# Fitting a nanobody to a MerR-type protein

A surface that mixes greasy side chains with polar backbone poses two problems at once: a binder must cover the hydrocarbon while giving buried polar groups hydrogen-bond partners to replace water. The target here, an HTH MerR-type domain-containing protein from Polyangiaceae, offered such a surface across strands, loops and helices. All structures and binding effects below were computed, and none was measured.

Target sequence: MYYAGNATKITGLSYRQLDNVVRNRLLQPSRGAAHGRGTVRGFSERDLIALRLVKELLDAGHRLSPFMHMIRYVQHGRGLPPLDQLDGKVLVSNGREAHVVDGAKMNLSGTLQTRRMLHVVDLGAAAGHVHHRIQQVARKPK

Starting nanobody (VHH): DVQLVESGGGLVQPGGSLRLSCAASESISSFNLLAWYRQGPGEQRELVAVIFSSGRTAYADSVKGRFTISRDNAKNMVYLLMSNLRPEDTAVYYCNRNSFNPWGQGTQVTVSS

This is the structural model for those sequences.
Amino acid sequence: MYYAGNATKITGLSYRQLDNVVRNRLLQPSRGAAHGRGTVRGFSERDLIALRLVKELLDAGHRLSPFMHMIRYVQHGRGLPPLDQLDGKVLVSNGREAHVVDGAKMNLSGTLQTRRMLHVVDLGAAAGHVHHRIQQVARKPK
Amino acid sequence: DVQLVESGGGLVQPGGSLRLSCAASESISSFNLLAWYRQGPGEQRELVAVIFSSGRTAYADSVKGRFTISRDNAKNMVYLLMSNLRPEDTAVYYCNRNSFNPWGQGTQVTVSS
Repeated sequence: MYYAGNATKITGLSYRQLDNVVRNRLLQPSRGAAHGRGTVRGFSERDLIALRLVKELLDAGHRLSPFMHMIRYVQHGRGLPPLDQLDGKVLVSNGREAHVVDGAKMNLSGTLQTRRMLHVVDLGAAAGHVHHRIQQVARKPK
Repeated sequence: DVQLVESGGGLVQPGGSLRLSCAASESISSFNLLAWYRQGPGEQRELVAVIFSSGRTAYADSVKGRFTISRDNAKNMVYLLMSNLRPEDTAVYYCNRNSFNPWGQGTQVTVSS
């Protein structure tokens, strides 16, 4: 479980960007609500990977709304591989479904219910960044 | 808004090769990804190849091993090198930033004996 200060360091989002995403209900932390009033909300590793994708999309000048199905899939989707096995994986979506595919063996057409225009994010790169930053933050003195 | 202009299409015999070009009106170095799509007669538009800002690439199964996507950030160009072309590769080809409107006019590729 990771709190807002470390979440910004790990994902590269500014504190203002992170606050905007949470306050506007674009992404909610997976942990924390169980403790009631005054509880500090925590981000799971899946949340951090989703936030890293948000960071990358915002840096590229994209609006988030076309990508929100994929962002939520990274947080909560049932078909996500183990987090240490995401290297080389991409996520594709038509706005209704999302699929994790191996970038080297990607079947972009025919994977989804429709062949309409697809959105793509580099899931492996986002996961790799997060895993690297988690290790760096864990090595810092108290 | 970024303008992307496709070119390099044409009529080619089966087994032939073409290189498609996509010229951007702005620097492409800041784009998260660029991709080629195609739309055959009576078909929906489909993703063919993608190149990420990291340089990683991915391809539709139908074109893997035959098509190569690349980019030249200094020239603001994205390319699709198509080899061993088949009649089913006949389509209008489009370049885009992950399915954003507006789409360009595309470039027609026709593979016919």

Residues are numbered sequentially along each chain, without an antibody numbering scheme. Every replacement was in the binder, and each round was compared with the baseline, the best design up to that point.

## Round 1: F52R/A58H

In CDR2, F52 lay against target V90, V120, V121 and D122, while A58 touched target G103 and M106. Replacing both was predicted to weaken binding greatly. The variant could not be placed reliably. A charge among valines may have been costly, as may a polar ring at 58.

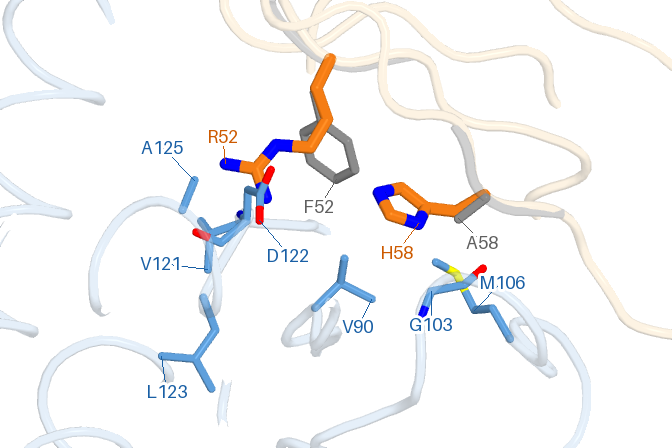
F52R/A58H laid onto the earlier pose, with old side chains gray, new ones orange and target residues, including V90, M106 and D122, blue. Dashes in these pictures mark polar contacts in a single prediction; the text goes by what most predictions agree on, which may be fewer bonds.

## Round 2: R56Y/S99Y

R56 in CDR2 formed a salt bridge with target D122 and a hydrogen bond to the backbone of target G88. S99 in CDR3 bonded to the backbone of target L118. With two tyrosines, predicted binding weakened. No dependable pose emerged, but lost charge pairing and crowding at 99 were both plausible causes.

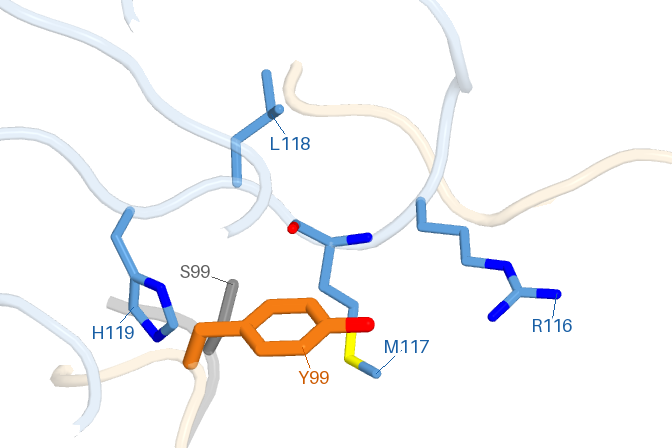
S99Y laid onto the earlier pose, beside target M117, L118 and H119.

## Round 3: S54G/F100Y

S54 in CDR2 only grazed target D122, and F100 in CDR3 rested on target H62. The replacements left predicted binding essentially unchanged, so the starting design remained the baseline. G54 made no lasting contact, Y100 still met H62, and binder S99 traded its hydrogen bond for packing against target L118. The added hydroxyl apparently found little to do.

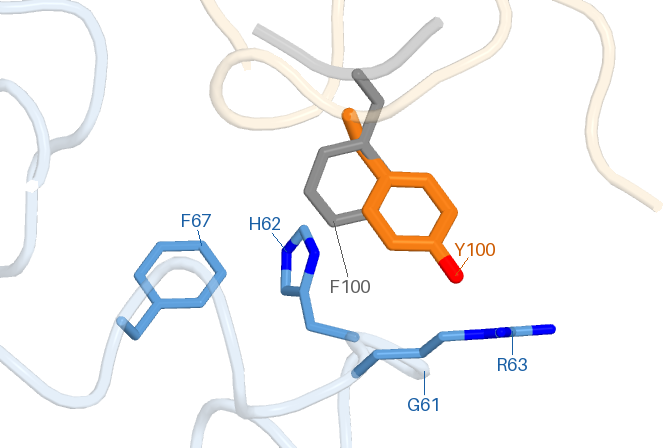
F100Y with target G61, H62, R63 and F67.

## Round 4: A58L/N98Y

A58 touched target G103 and M106. N98 in CDR3 contacted target F67 and V120 and hydrogen-bonded to the V120 backbone. Enlarging both was predicted to weaken binding, and the binder's position became uncertain. Tyrosine may have been too bulky to preserve the asparagine's bond, although this pair could not separate the two effects.

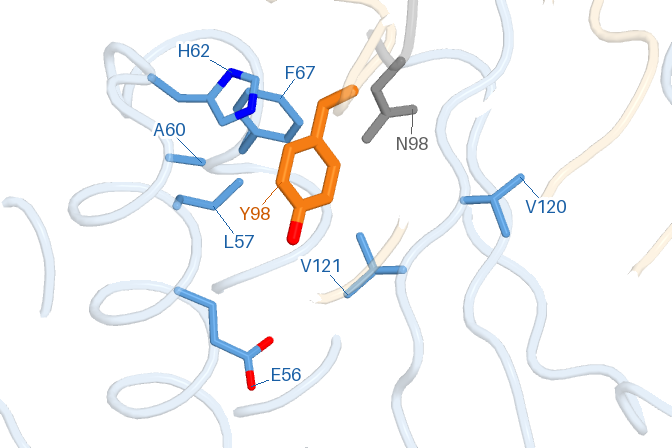
N98Y with target H62, F67, V120 and V121.

## Round 5: A58L/Y59T

A58L was now paired with a replacement of neighboring Y59, which only brushed target G103 and the M106–L108 loop. This combination was predicted to strengthen binding greatly and became the baseline.

L58 nestled against target M106 and L108, and T59 formed backbone-to-backbone hydrogen bonds with both. Binder E46 gained a bond to target Q113, while F52 lost touch with target V121. Leucine probably supplied hydrophobic cover while the smaller threonine let the backbones approach, though neither was tested alone. Leucine's fit here cast suspicion on N98Y in round 4.

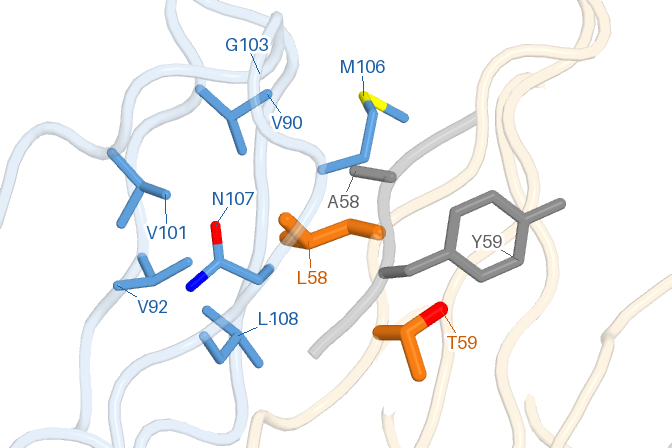
A58L/Y59T with target M106, N107 and L108.

## Round 6: L58F/T59D

L58 and T59 held the target loop at M106 and L108 through packing and backbone bonds, respectively. Phenylalanine and aspartate weakened predicted binding. The pose shifted: F58 reached target V90, V92, V101 and L108, but D59 made no steady contact, and binder E46 lost its bond to target Q113. The wider hydrophobic contact seemingly could not repay the lost backbone pairing.

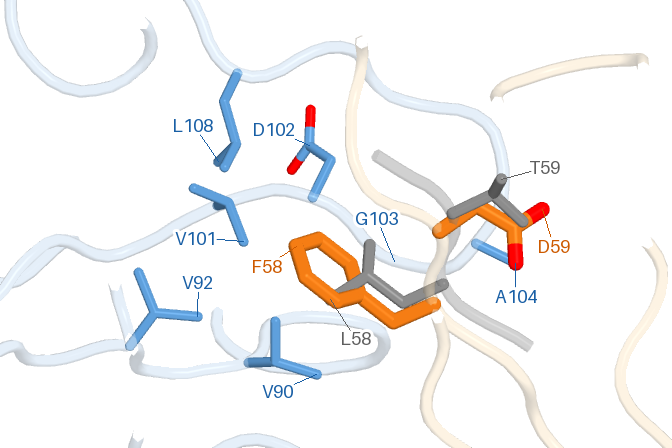
L58F/T59D with target V90, V92, V101 and L108.

## Round 7: F52L/N101A

F52 covered target V90, V120 and D122, whereas N101 in CDR3 had no persistent target contact. A large weakening of binding was predicted for this pair. L52 retained only D122, and A101 stayed clear of the target. Binder F100 gained target P66, but the R56 salt bridge and E46 hydrogen bond disappeared. The contacts did not reveal which replacement was responsible; N101 might have supported the shape of CDR3.

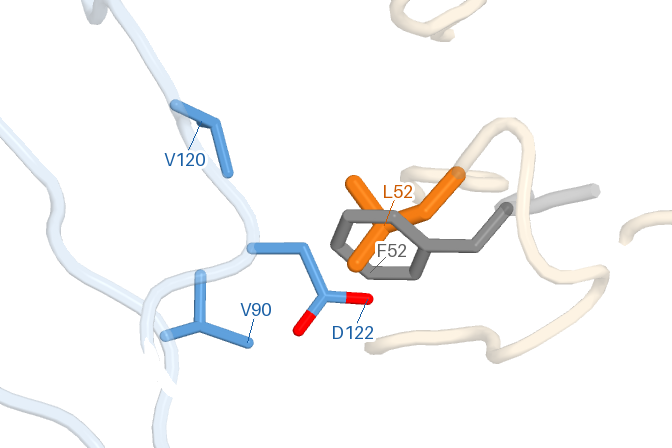
F52L with target V90, V120 and D122.

## Round 8: S99P/F100Y

S99 bonded to the backbone of target L118, and F100 leaned on target G61 and H62. Predicted binding became far weaker. P99 touched target L118 and H119, and Y100 moved to target P66 and H119, hydrogen-bonding to the latter. Binder N98 turned to target H62, losing its packing and backbone bond at V120. Since F100Y had been tolerated in round 3, the likelier cause was proline, which constrains the backbone and lacks an amide hydrogen.

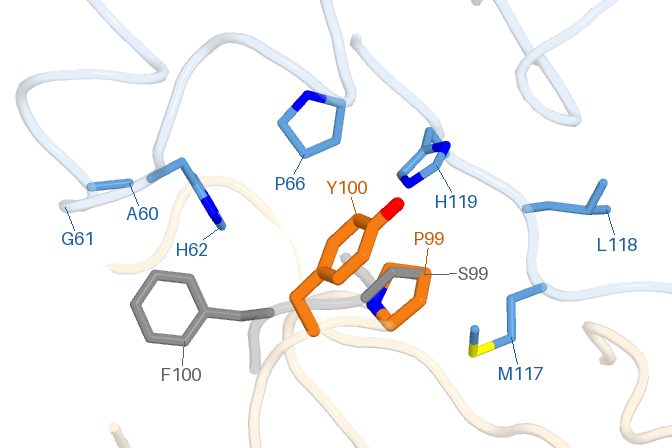
S99P/F100Y with target H62, P66, L118 and H119.

## Round 9: S30G/S99A

S30 in CDR1 had no stable contact with the target, while S99 made its bond to the target L118 backbone. Trimming both was predicted to strengthen binding, and they were carried forward. G30 remained out of contact, A99 settled against L118, and binder S62 gained a hydrogen bond to target Q113. A methyl group may have suited this spot without proline's constraint or tyrosine's bulk, but glycine could also have contributed.

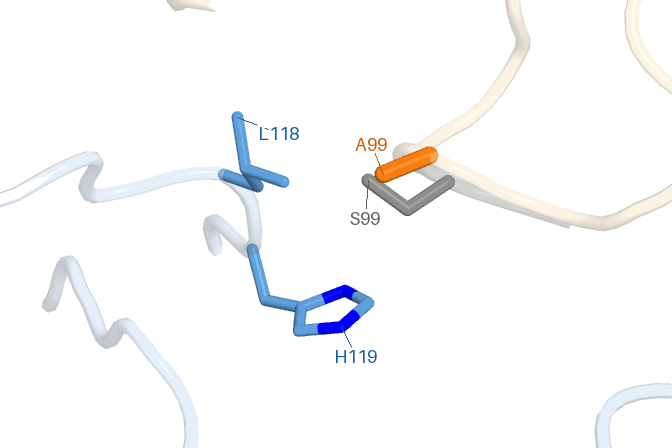
S99A beside target L118 and H119.

## Round 10: F52N/T57Y

F52 lay over target V90, V120 and D122, and T57 in CDR2 skimmed target G103 and M106. The variant was predicted to bind much more weakly and found no trustworthy pose. Asparagine may have been too polar beside the valines, or tyrosine too large beside the loop.

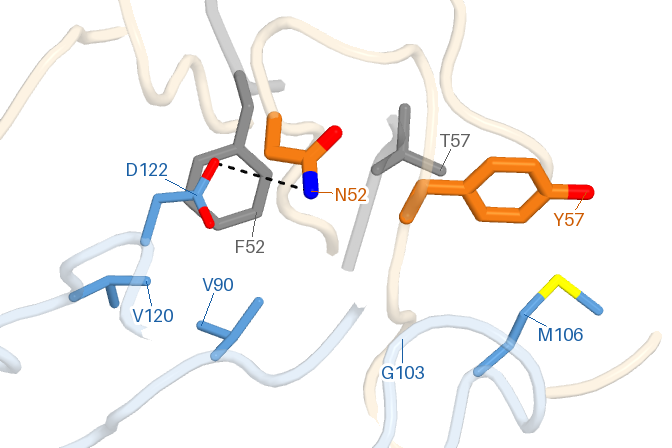
F52N/T57Y with target V90, G103, M106, V120 and D122.

## Round 11: F52N/L58S

Here F52, on that same patch, was replaced together with L58, which touched target M106 and N107. Again, predicted binding weakened sharply. In a shifted pose, N52 bonded to the backbone of target G103 and touched M106, while S58 met target L108. Despite new packing elsewhere, binder Y37 lost its hold on target L118, and T59 lost its backbone bond to M106. Removing two hydrophobic side chains probably let the binder slide.

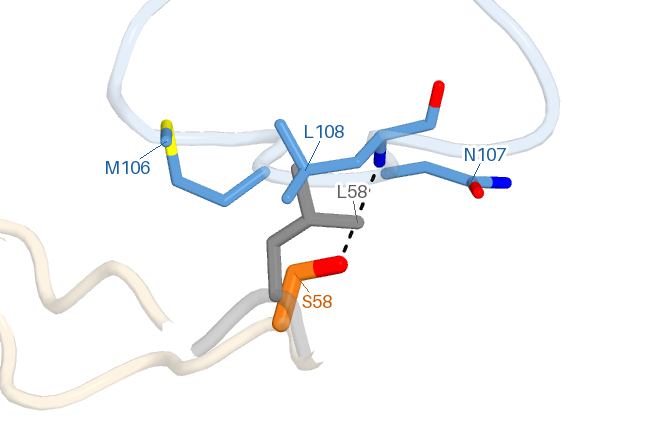
L58S with target M106, N107 and L108, the old binder laid onto the new pose.

## Round 12: R56E/F100Y

R56 engaged target D122 and the G88 backbone, and F100 contacted target H62 and F67. These replacements were predicted to weaken binding severely, and no reliable complex was obtained. Given round 3, suspicion fell mainly on glutamate, which would bring a negative charge toward D122 and could not donate a hydrogen bond to G88.

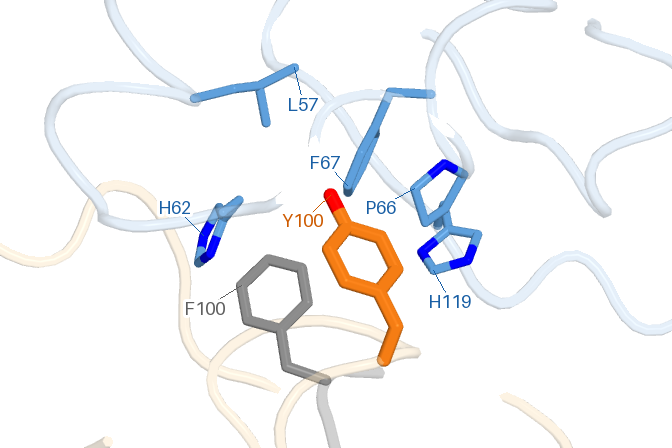
F100Y laid onto the earlier pose, with target H62, P66, F67 and H119.

## Round 13: F52L/T59P

F52 spanned target V90, V120 and D122, and T59 paired with the backbone of target M106 and L108. The prediction was weaker binding. L52 kept only D122, and P59 scarcely reached M106. Binder residues 60–62 also lost contacts with target S109 and Q113. Proline cannot donate a backbone hydrogen bond, which probably loosened this stretch.

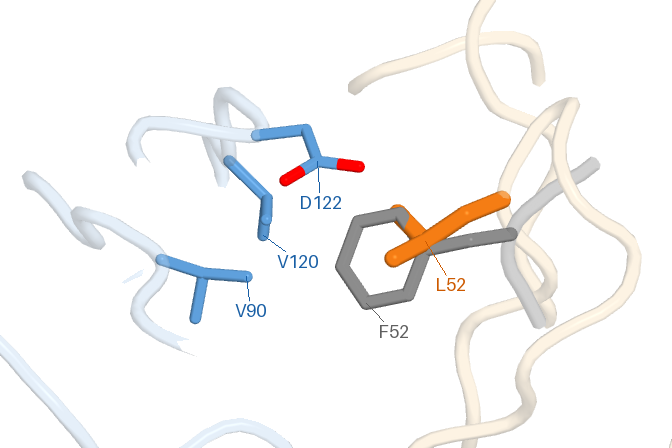
F52L with target V90, V120 and D122.

## Round 14: F52L/F100I

F52, with the same three contacts, was next replaced alongside F100, which lay against target H62 and F67. The pair was predicted to strengthen binding and became the baseline. L52 touched only target D122, and I100 only H62. Binder R97 gained contact with H62, while N98 lost its packing on target V120.

These contacts did not readily explain the gain. Still, leucine was evidently acceptable at 52, suggesting that its partners mattered in rounds 7 and 13.

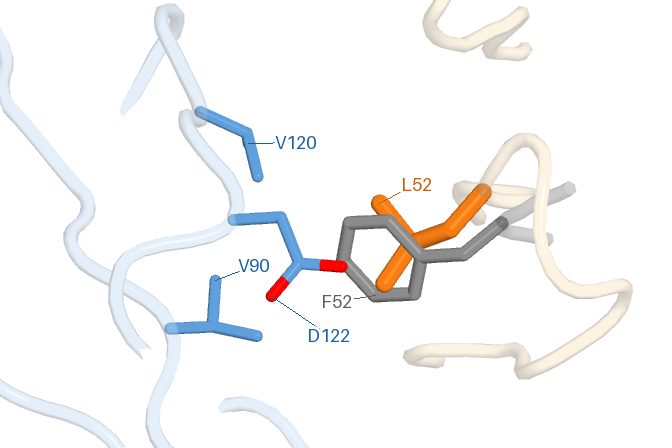
F52L with target V90, V120 and D122.

## Round 15: N32Y/S53R

N32 in CDR1 lightly touched target E56, L57, A60 and H62, while S53 in CDR2 made no regular contact. Predicted binding stayed about level, and the baseline was kept. Y32 lay against target E56, L57 and V121 and bonded to the D122 backbone; R53 merely grazed target E56 and A60. Binder T59, however, lost its bond to target L108, and neighboring contacts changed. Gains on one side may have been offset on the other.

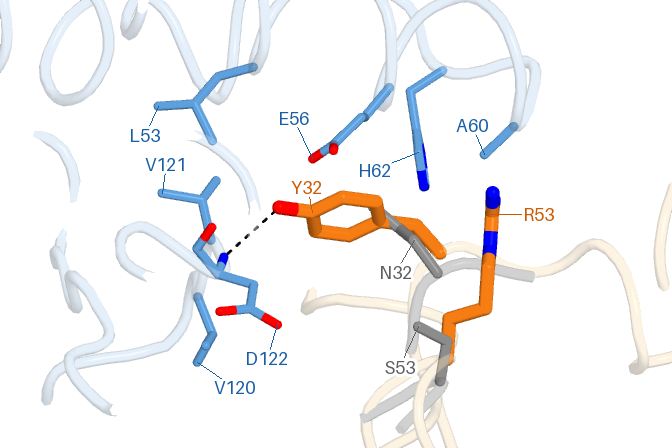
N32Y/S53R with target E56, L57, A60, V121 and D122.

## The final design

The best design was that of round 14, carrying S30G/F52L/A58L/Y59T/S99A/F100I. It had a confidently modelled interface and was predicted to bind far more strongly than the start.

Final sequence: DVQLVESGGGLVQPGGSLRLSCAASESISGFNLLAWYRQGPGEQRELVAVILSSGRTLTADSVKGRFTISRDNAKNMVYLLMSNLRPEDTAVYYCNRNAINPWGQGTQVTVSS

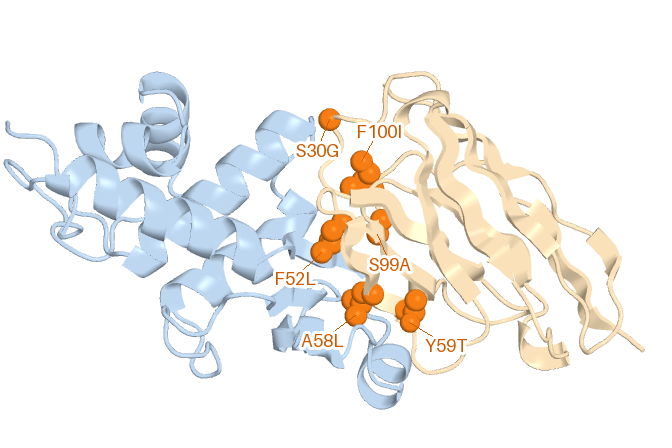
The final complex, with the target pale blue, the binder pale orange and side chains that differ from the start as orange spheres.

## What the target wants from a binder

The predictions favored backbone recognition in two places. At the target's M106–L108 loop, binder T59 and D61 paired backbone to backbone, with a medium-sized hydrophobic leucine at 58. Along the target's L118–V120 strand, binder Y37 and N98 supplied hydrogen bonds, with a small alanine at 99. Binder L33, L47 and V50 added nonpolar cover for target V120 and L108.

Around these anchors, the favored side chains were hydrophobic at 52 and 100, with leucine and isoleucine preferred as a pair, and arginine at 56, which in the final model bonded to the backbone of target G88 and G103.

Combinations to avoid included those with proline at 59 or 99, polar residues at 52 or 58, aspartate at 59, tyrosine at 98 or 99, or loss of R56. Because replacements came in pairs, these assignments remain inferences. Overall, the predictions favored preserving backbone hydrogen bonds over adding bulk.